# A minibinder interface on a bacterial GrpB family protein

The surface that the binder covered on its target, a bacterial GrpB family protein, comprised a helical stretch rich in charged side chains, an aromatic patch, a glutamine-containing loop and a site bearing several lysines. All structures and effects described here were computed from models of the interface, and none was measured.

Target sequence: MAELFHLRDVPRAQLDAERDRVLARLRSALPPAADAREVGSTAIPTLPGKGDLDLLVRAPAPAFDATRAALDALFPRDPQQLSCADYQGYRVPSPLGLDIAIQLTVLDGRWDDFLPFLDALRTDPDLLARYAALKRAWDGRPMDAYREAKAAFIRAALAAQRARRSADQRPSRSRRSPQTGPSSAAST

Starting minibinder, 65 residues: MKLTEEQAEEKIKEINKNGYSEEVIFELMKMFSKFLDSGEIEEYSDESIDEVIEFHIIYNSEGYD

Modelled complex:
């Protein structure tokens, strides 16, 4: 039977309890340079989703292998995801029966776009509304087709964001936002 | 530079050497075929391998969801 995508409301208290539990384990086990935080639809209160708890771990390149080794000691890797020099996915067991995932990427690396996408959703009401509408349109429909539509949407959003950043950056201009380890690579 | 399909698959297998399943490789090559058929990608290359890998990460990653 093909898996279906379903929107699901999970009580915020359950999500918070599991997030706090997993983040506490990460803080005690991961190298100090690694950053861990909640991402995905549950990080935005008005965005519908599957009710999965998603965490992002970002590590500077010199700390990536040590961070991966620490995560490997804590949780099983996700065999459905790519495993490579700069990316690793994990599935986290939940006593509450929640679906919990961790994505590990290199800080400012090739695949480090989770937070840029989340920020775009938080600062662009039209993008957020379109993403919410996409999720509602796919409710009850095949998961693989939903994932394809979602990936196309997200890829287009990231391309547009990269184009905007390139257009806004000039050689003599300072950024107006607080500095957060920004990428120095130009988009094309 | 332009690669053959077989060369691209071998590069993807090397990239995914720690996580593999044959299923992940198959998914990546299927996504490659779709992108070539649609014209999203014009040829196999190191650059298009990275584009397809990015799409696969987004497709499978719950952290975007």
């Amino acid at each position: 039977m093909a898996e279906l995508f379903h929107l699901r409301d999970v009580p915020r208290a359950q999500l918070d309890a599991e997030r706090d539990r997993v983040l506490a384990r990460l803080r005690s086990a991961l190298p100090p340079a690694a950053d861990a935080r909640e991402v995905g639809s549950t990080a935005i209160p008005t965005l519908p989703g599957k009710g999965d708890l998603d965490l992002l771990v970002r590590a500077p390149a010199p700390a990536f292998d040590a961070t991966r080794a620490a995560l490997d000691a804590l949780f099983p890797r996700d065999p459905q995801q790519l495993s490579c020099a700069d990316y690793q996915g994990y599935r986290v067991p939940s006593p509450l029966g929640l679906d919990i995932a961790i994505q590990l990427t290199v800080l400012d690396g090739r695949w480090d776009d989770f937070l840029p996408f989340l920020d775009a959703l938080r600062t662009d009401p039209d993008l957020l509304a379109r993403y919410a509408a996409l999720k509602r349109a796919w409710d009850g429909r095949p998961m693989d087709a939903y994932r394809e539509a979602k990936a196309a949407f997200i890829r287009a959003a990231l391309a547009a964001q990269r184009a905007r950043r390139s257009a806004d950056q000039r050689p003599s201009r300072s950024r107006r936002s607080p500095q957060t380890g920004p990428s120095s690579a130009a988009s094309t | 530079m332009k690669l053959t399909e077989e060369q691209a698959e071998e590069k993807i297998k090397e990239i995914n050497k720690n996580g593999y399943s044959e299923e992940v490789i198959f998914e990546l090559m299927k996504m490659f075929s779709k992108f070539l058929d649609s014209g999203e990608i014009e040829e196999y290359s190191d650059e298009s391998i990275d584009e397809v890998i990015e799409f696969h990460i987004i497709y499978n990653s719950e952290g975007y969801d």

Each step introduced substitutions into the baseline, the best design up to that point, and was compared with it.

## The binder's tail and charged contacts

Step 1 combined Glu23Thr and Glu62Tyr. Binder Glu23 had no persistent partner, whereas Glu62 formed salt bridges with target Lys50 and Arg147, close to the like-charged Asp52 and Asp54. The variant drew level with the baseline in the prediction and was not kept. Thr23 remained unengaged, and Tyr62 lay against target Arg91 and Ala101. Relief of repulsion may have offset the lost salt bridges.

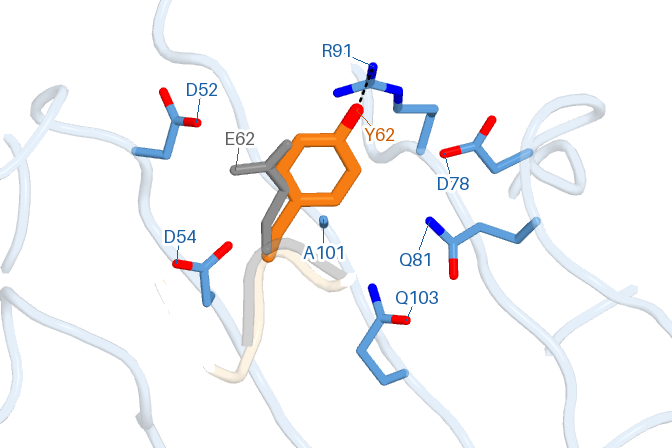
Glu62Tyr, with the old side chain in gray, the new one in orange and target residues, including Asp52, Asp54, Arg91 and Ala101, in blue. Each close-up shows one of several predicted models, with close polar atoms joined by dashes; the text counts only contacts that most of the models share.

Step 2, Lys34Arg, altered a second-helix residue that paired with target Glu148. Performance in silico was essentially unchanged, and lysine stayed. Arginine formed the same salt bridge, as expected of another long, positive side chain.

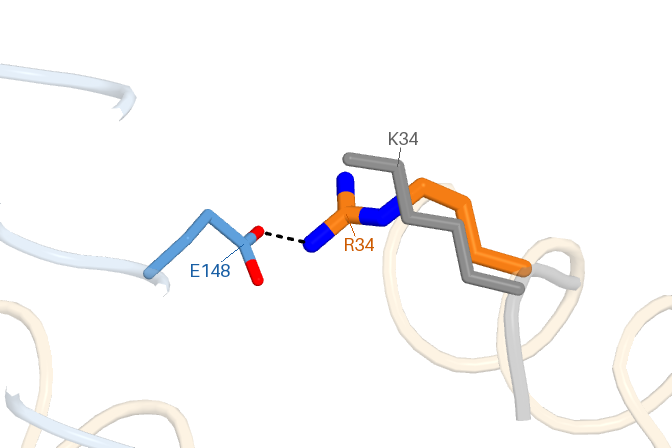
Lys34Arg beside target Glu148.

In step 3, Asp65Leu replaced the binder's terminal residue, which formed salt bridges with target Lys50 and Lys135 and hydrogen bonds with Ser41 and Tyr146. This design underperformed in silico and was discarded. Leucine reached target Gly40, Phe117, Leu121 and Tyr131, but of the polar contacts only a backbone hydrogen bond to Lys135 survived. Hydrophobic packing apparently could not replace a carboxylate among these lysines and hydrogen-bond donors.

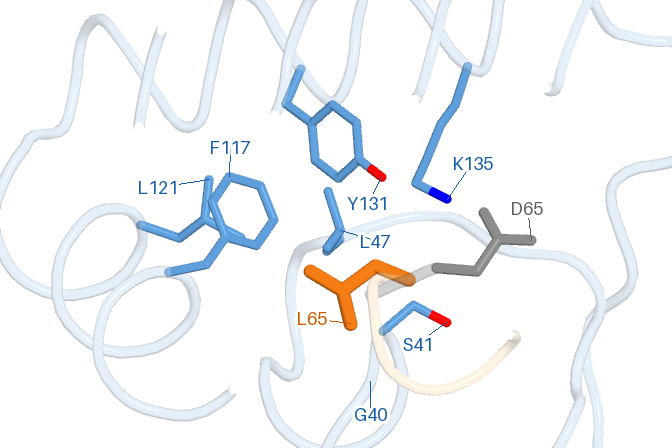
Asp65Leu among target residues including Ser41, Phe117, Leu121, Tyr131 and Lys135.

Step 4, Lys34Leu, returned to the partner of target Glu148. The prediction placed it alongside the baseline, which was retained. Leucine made no lasting target contact, suggesting that the salt bridge contributed little.

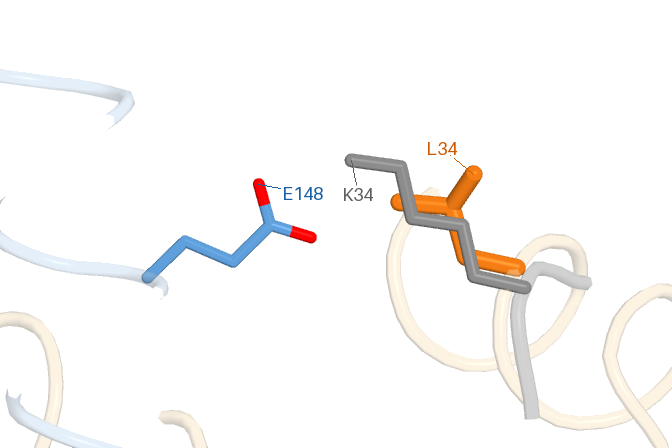
Lys34Leu with target Glu148.

Step 5, Glu51Arg, reversed the charge of a third-helix residue paired with target Arg155. It came out about even in the prediction and was not adopted. The new arginine had no stable partner, so this ion pair also seemed dispensable, as solvent-exposed pairs often are.

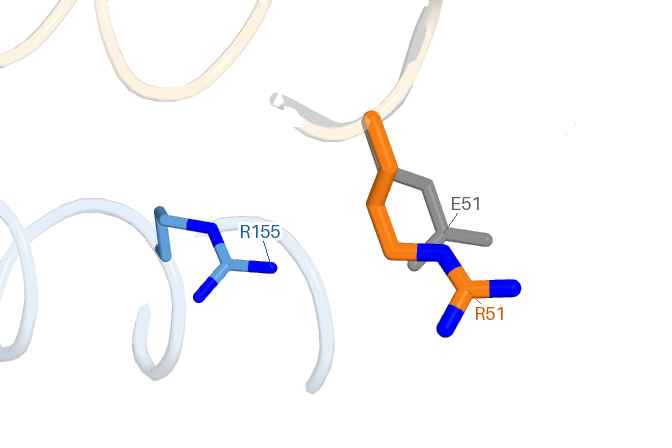
Glu51Arg with target Arg155.

## The target's glutamine loop and the binder's third helix

Step 6 joined Asn18Phe with Ile58Leu. Binder Asn18, in a loop, only grazed target Arg68, Arg77 and Ser83, while Ile58 rested on target Ala151 and Ile154 and hydrogen-bonded through its backbone to Lys150. The pair outperformed the starting design in silico and became the baseline. Phe18 lay against target Arg68, Ser83, Cys84 and Ala85, with a backbone hydrogen bond to Arg77. Leu58 preserved the isoleucine's contacts and added target Arg155. The aromatic ring plausibly covered underused surface, but neither substitution was tested alone.

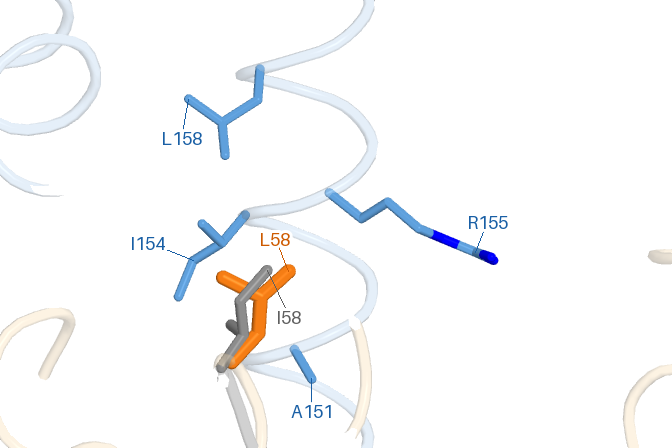
Ile58Leu with target Ala151, Ile154, Arg155 and Leu158.

Step 7 introduced Glu54Tyr where glutamate touched target Trp111, paired with Arg162 and sat near the negative Asp113. The result was a near tie in the prediction, leaving the baseline in place. Tyrosine still met Trp111 and hydrogen-bonded to Asp113, perhaps compensating for the lost salt bridge.

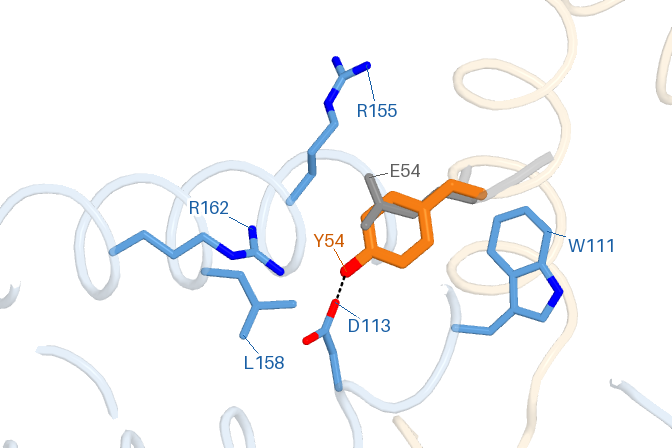
Glu54Tyr with target residues including Trp111, Asp113 and Arg162.

Step 8, Asn60His, changed a residue at the end of the third helix that leaned on target Gln81. It came out ahead in the prediction and was carried forward. Histidine kept the same partner, while binder Ile53 and His56 gained contact with target Leu82, His56 also hydrogen-bonding to its backbone. The benefit may therefore have been indirect, through better seating of the helix against the loop.

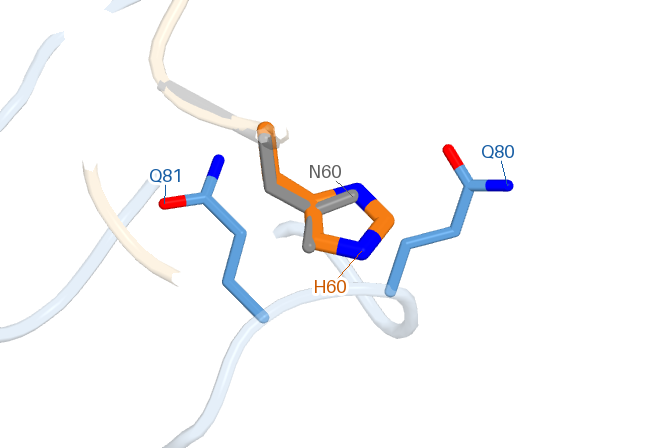
Asn60His beside target Gln80 and Gln81.

Step 9 combined Phe18Leu and His56Met. Binder Phe18 covered target Arg68 and Ser83 through Ala85, and His56 engaged target Gln81 and Leu82. The variant came out far behind in the prediction and was dropped. Neither replacement maintained contact with the target. This loop probably favored rings at one or both positions, although their shares could not be separated.

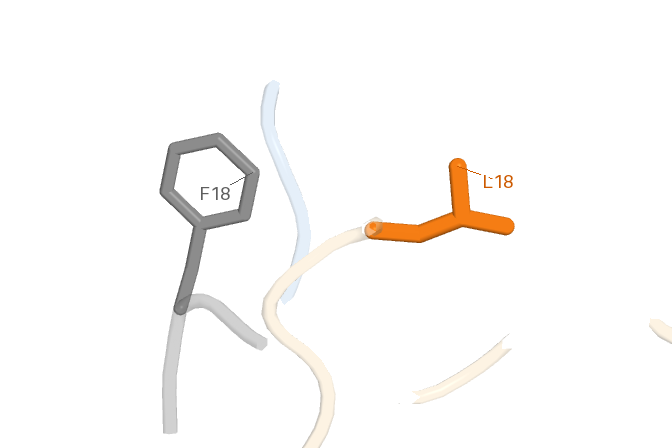
Phe18Leu, with the previous binder superimposed on the new pose and no target residue near enough to draw.

Step 10, Tyr20Glu, altered a binder loop residue with no consistent target partner. It outperformed the baseline in silico and was kept. Glutamate was equally unengaged, so the contacts did not explain the gain.

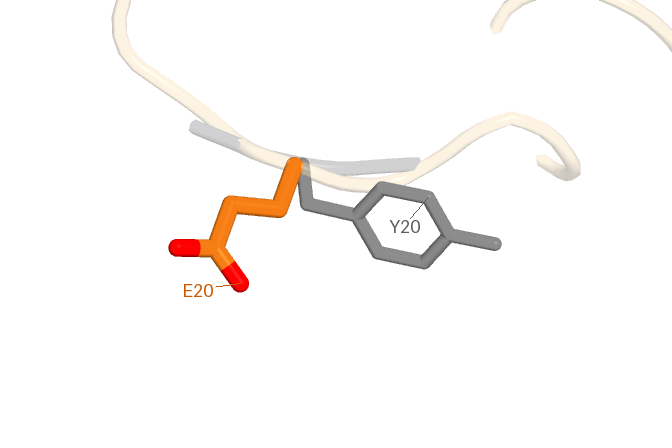
Tyr20Glu, with no target residue close enough to show.

## Along the target's charged helical stretch

Step 11 paired Glu40Ser with Tyr59Leu. Binder Glu40 formed a salt bridge with target Arg155, while Tyr59 lay across target Arg147 and Glu148 and hydrogen-bonded to the Asp144 backbone. The design underperformed in silico by a wide margin and was set aside. Ser40 lost contact, and Leu59 touched target Arg147, Glu148 and Ala151 without the Asp144 bond. Loss of the charge, the aromatic side chain or both could have been responsible.

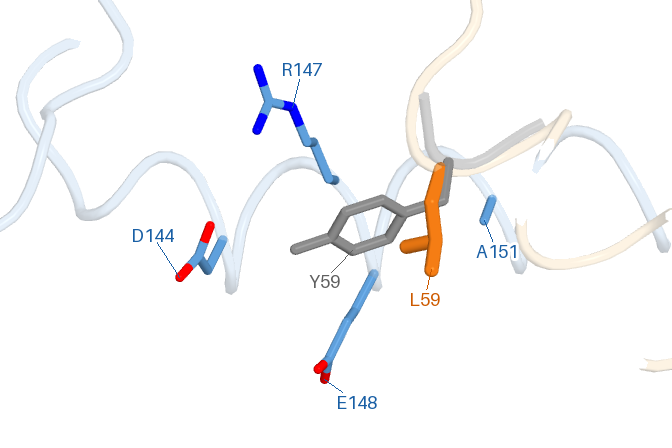
Tyr59Leu with target Asp144, Arg147, Glu148 and Ala151.

In step 12, Lys34Met replaced the lysine paired with target Glu148. It roughly matched the baseline in silico and was not retained. Methionine only brushed Glu148, again implying that the charge was optional.

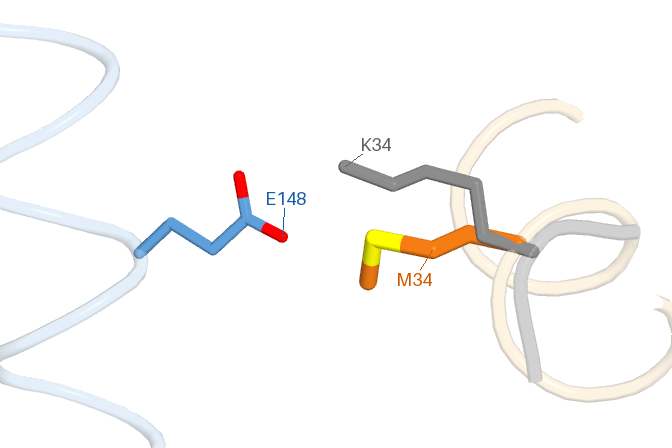
Lys34Met with target Glu148.

Step 13, Tyr59Trp, enlarged the ring that met target Asp144, Arg147 and Glu148. It came out neither ahead nor behind in the prediction, and tyrosine remained. Tryptophan contacted all three but lacked the Asp144 hydrogen bond, suggesting that a broad aromatic face could suffice without it.

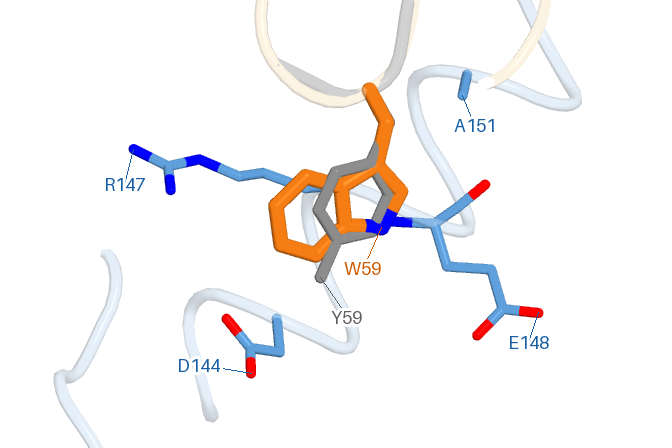
Tyr59Trp with target Asp144, Arg147, Glu148 and Ala151.

Step 14, Glu51Gln, neutralized a salt-bridge partner of target Arg155. Performance in silico held steady, and the baseline stood. Glutamine scarcely reached Arg155, supporting the inference from Glu51Arg that this pairing mattered little.

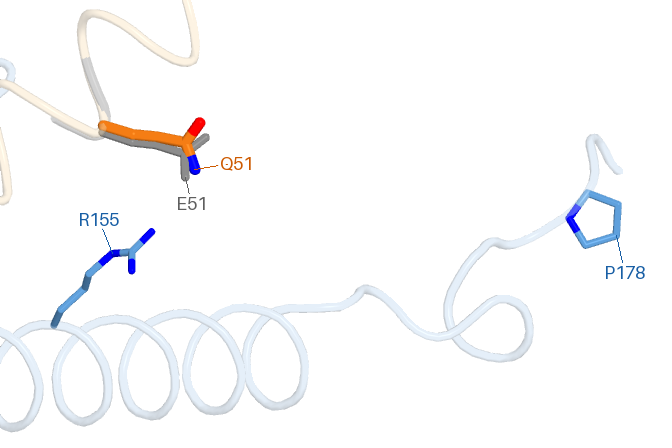
Glu51Gln with target Arg155 and Pro178.

Step 15, Glu54Ala, shortened the side chain beside target Trp111, Asp113 and Arg162. The variant was about level in the prediction and was not taken forward. Alanine still touched Trp111, as glutamate and tyrosine had. Losing the attraction to Arg162 may have been balanced by losing the repulsion from Asp113.

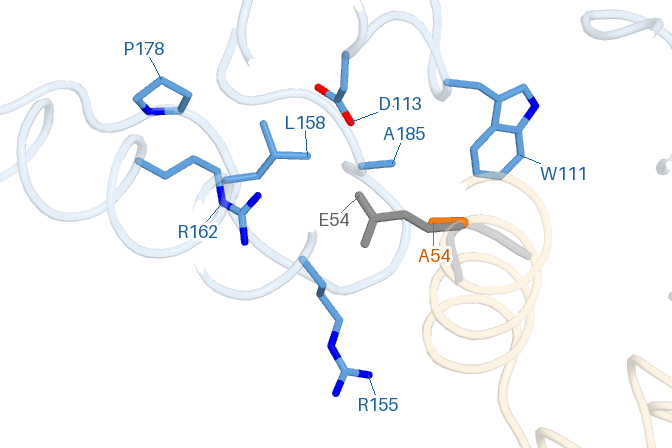
Glu54Ala with target residues including Trp111, Asp113 and Arg162.

## The interface as a whole

The best design, reached at step 10, carried Asn18Phe, Tyr20Glu, Ile58Leu and Asn60His. It came out far ahead of the start in the prediction, with a confidently modelled interface.

Final sequence: MKLTEEQAEEKIKEINKFGESEEVIFELMKMFSKFLDSGEIEEYSDESIDEVIEFHILYHSEGYD

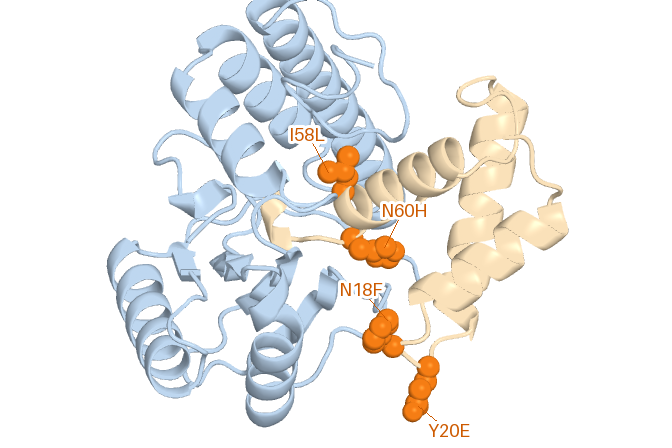
The final complex, with the target in pale blue, the binder in pale orange and side chains differing from the start as orange spheres.

The predictions favored a binder that engaged the target's Gln80 to Ala85 loop with rings, supplied by Phe18, His56 and His60, although only His60 was tested alone. They also favored aspartate over leucine at binder position 65, facing target Lys50 and Lys135, and, for unexplained reasons, glutamate at position 20. Hydrophobic contact came from binder Ile53 and Ile57 on target Trp111 and from binder Phe55 and Leu58 around target Ala151, though none was varied in isolation. Binder position 59 accepted either tyrosine or tryptophan, and positions 34, 51 and 54 tolerated losing their salt bridges. The changes to avoid, according to the predictions, were Asp65Leu, Phe18Leu together with His56Met, and Glu40Ser together with Tyr59Leu.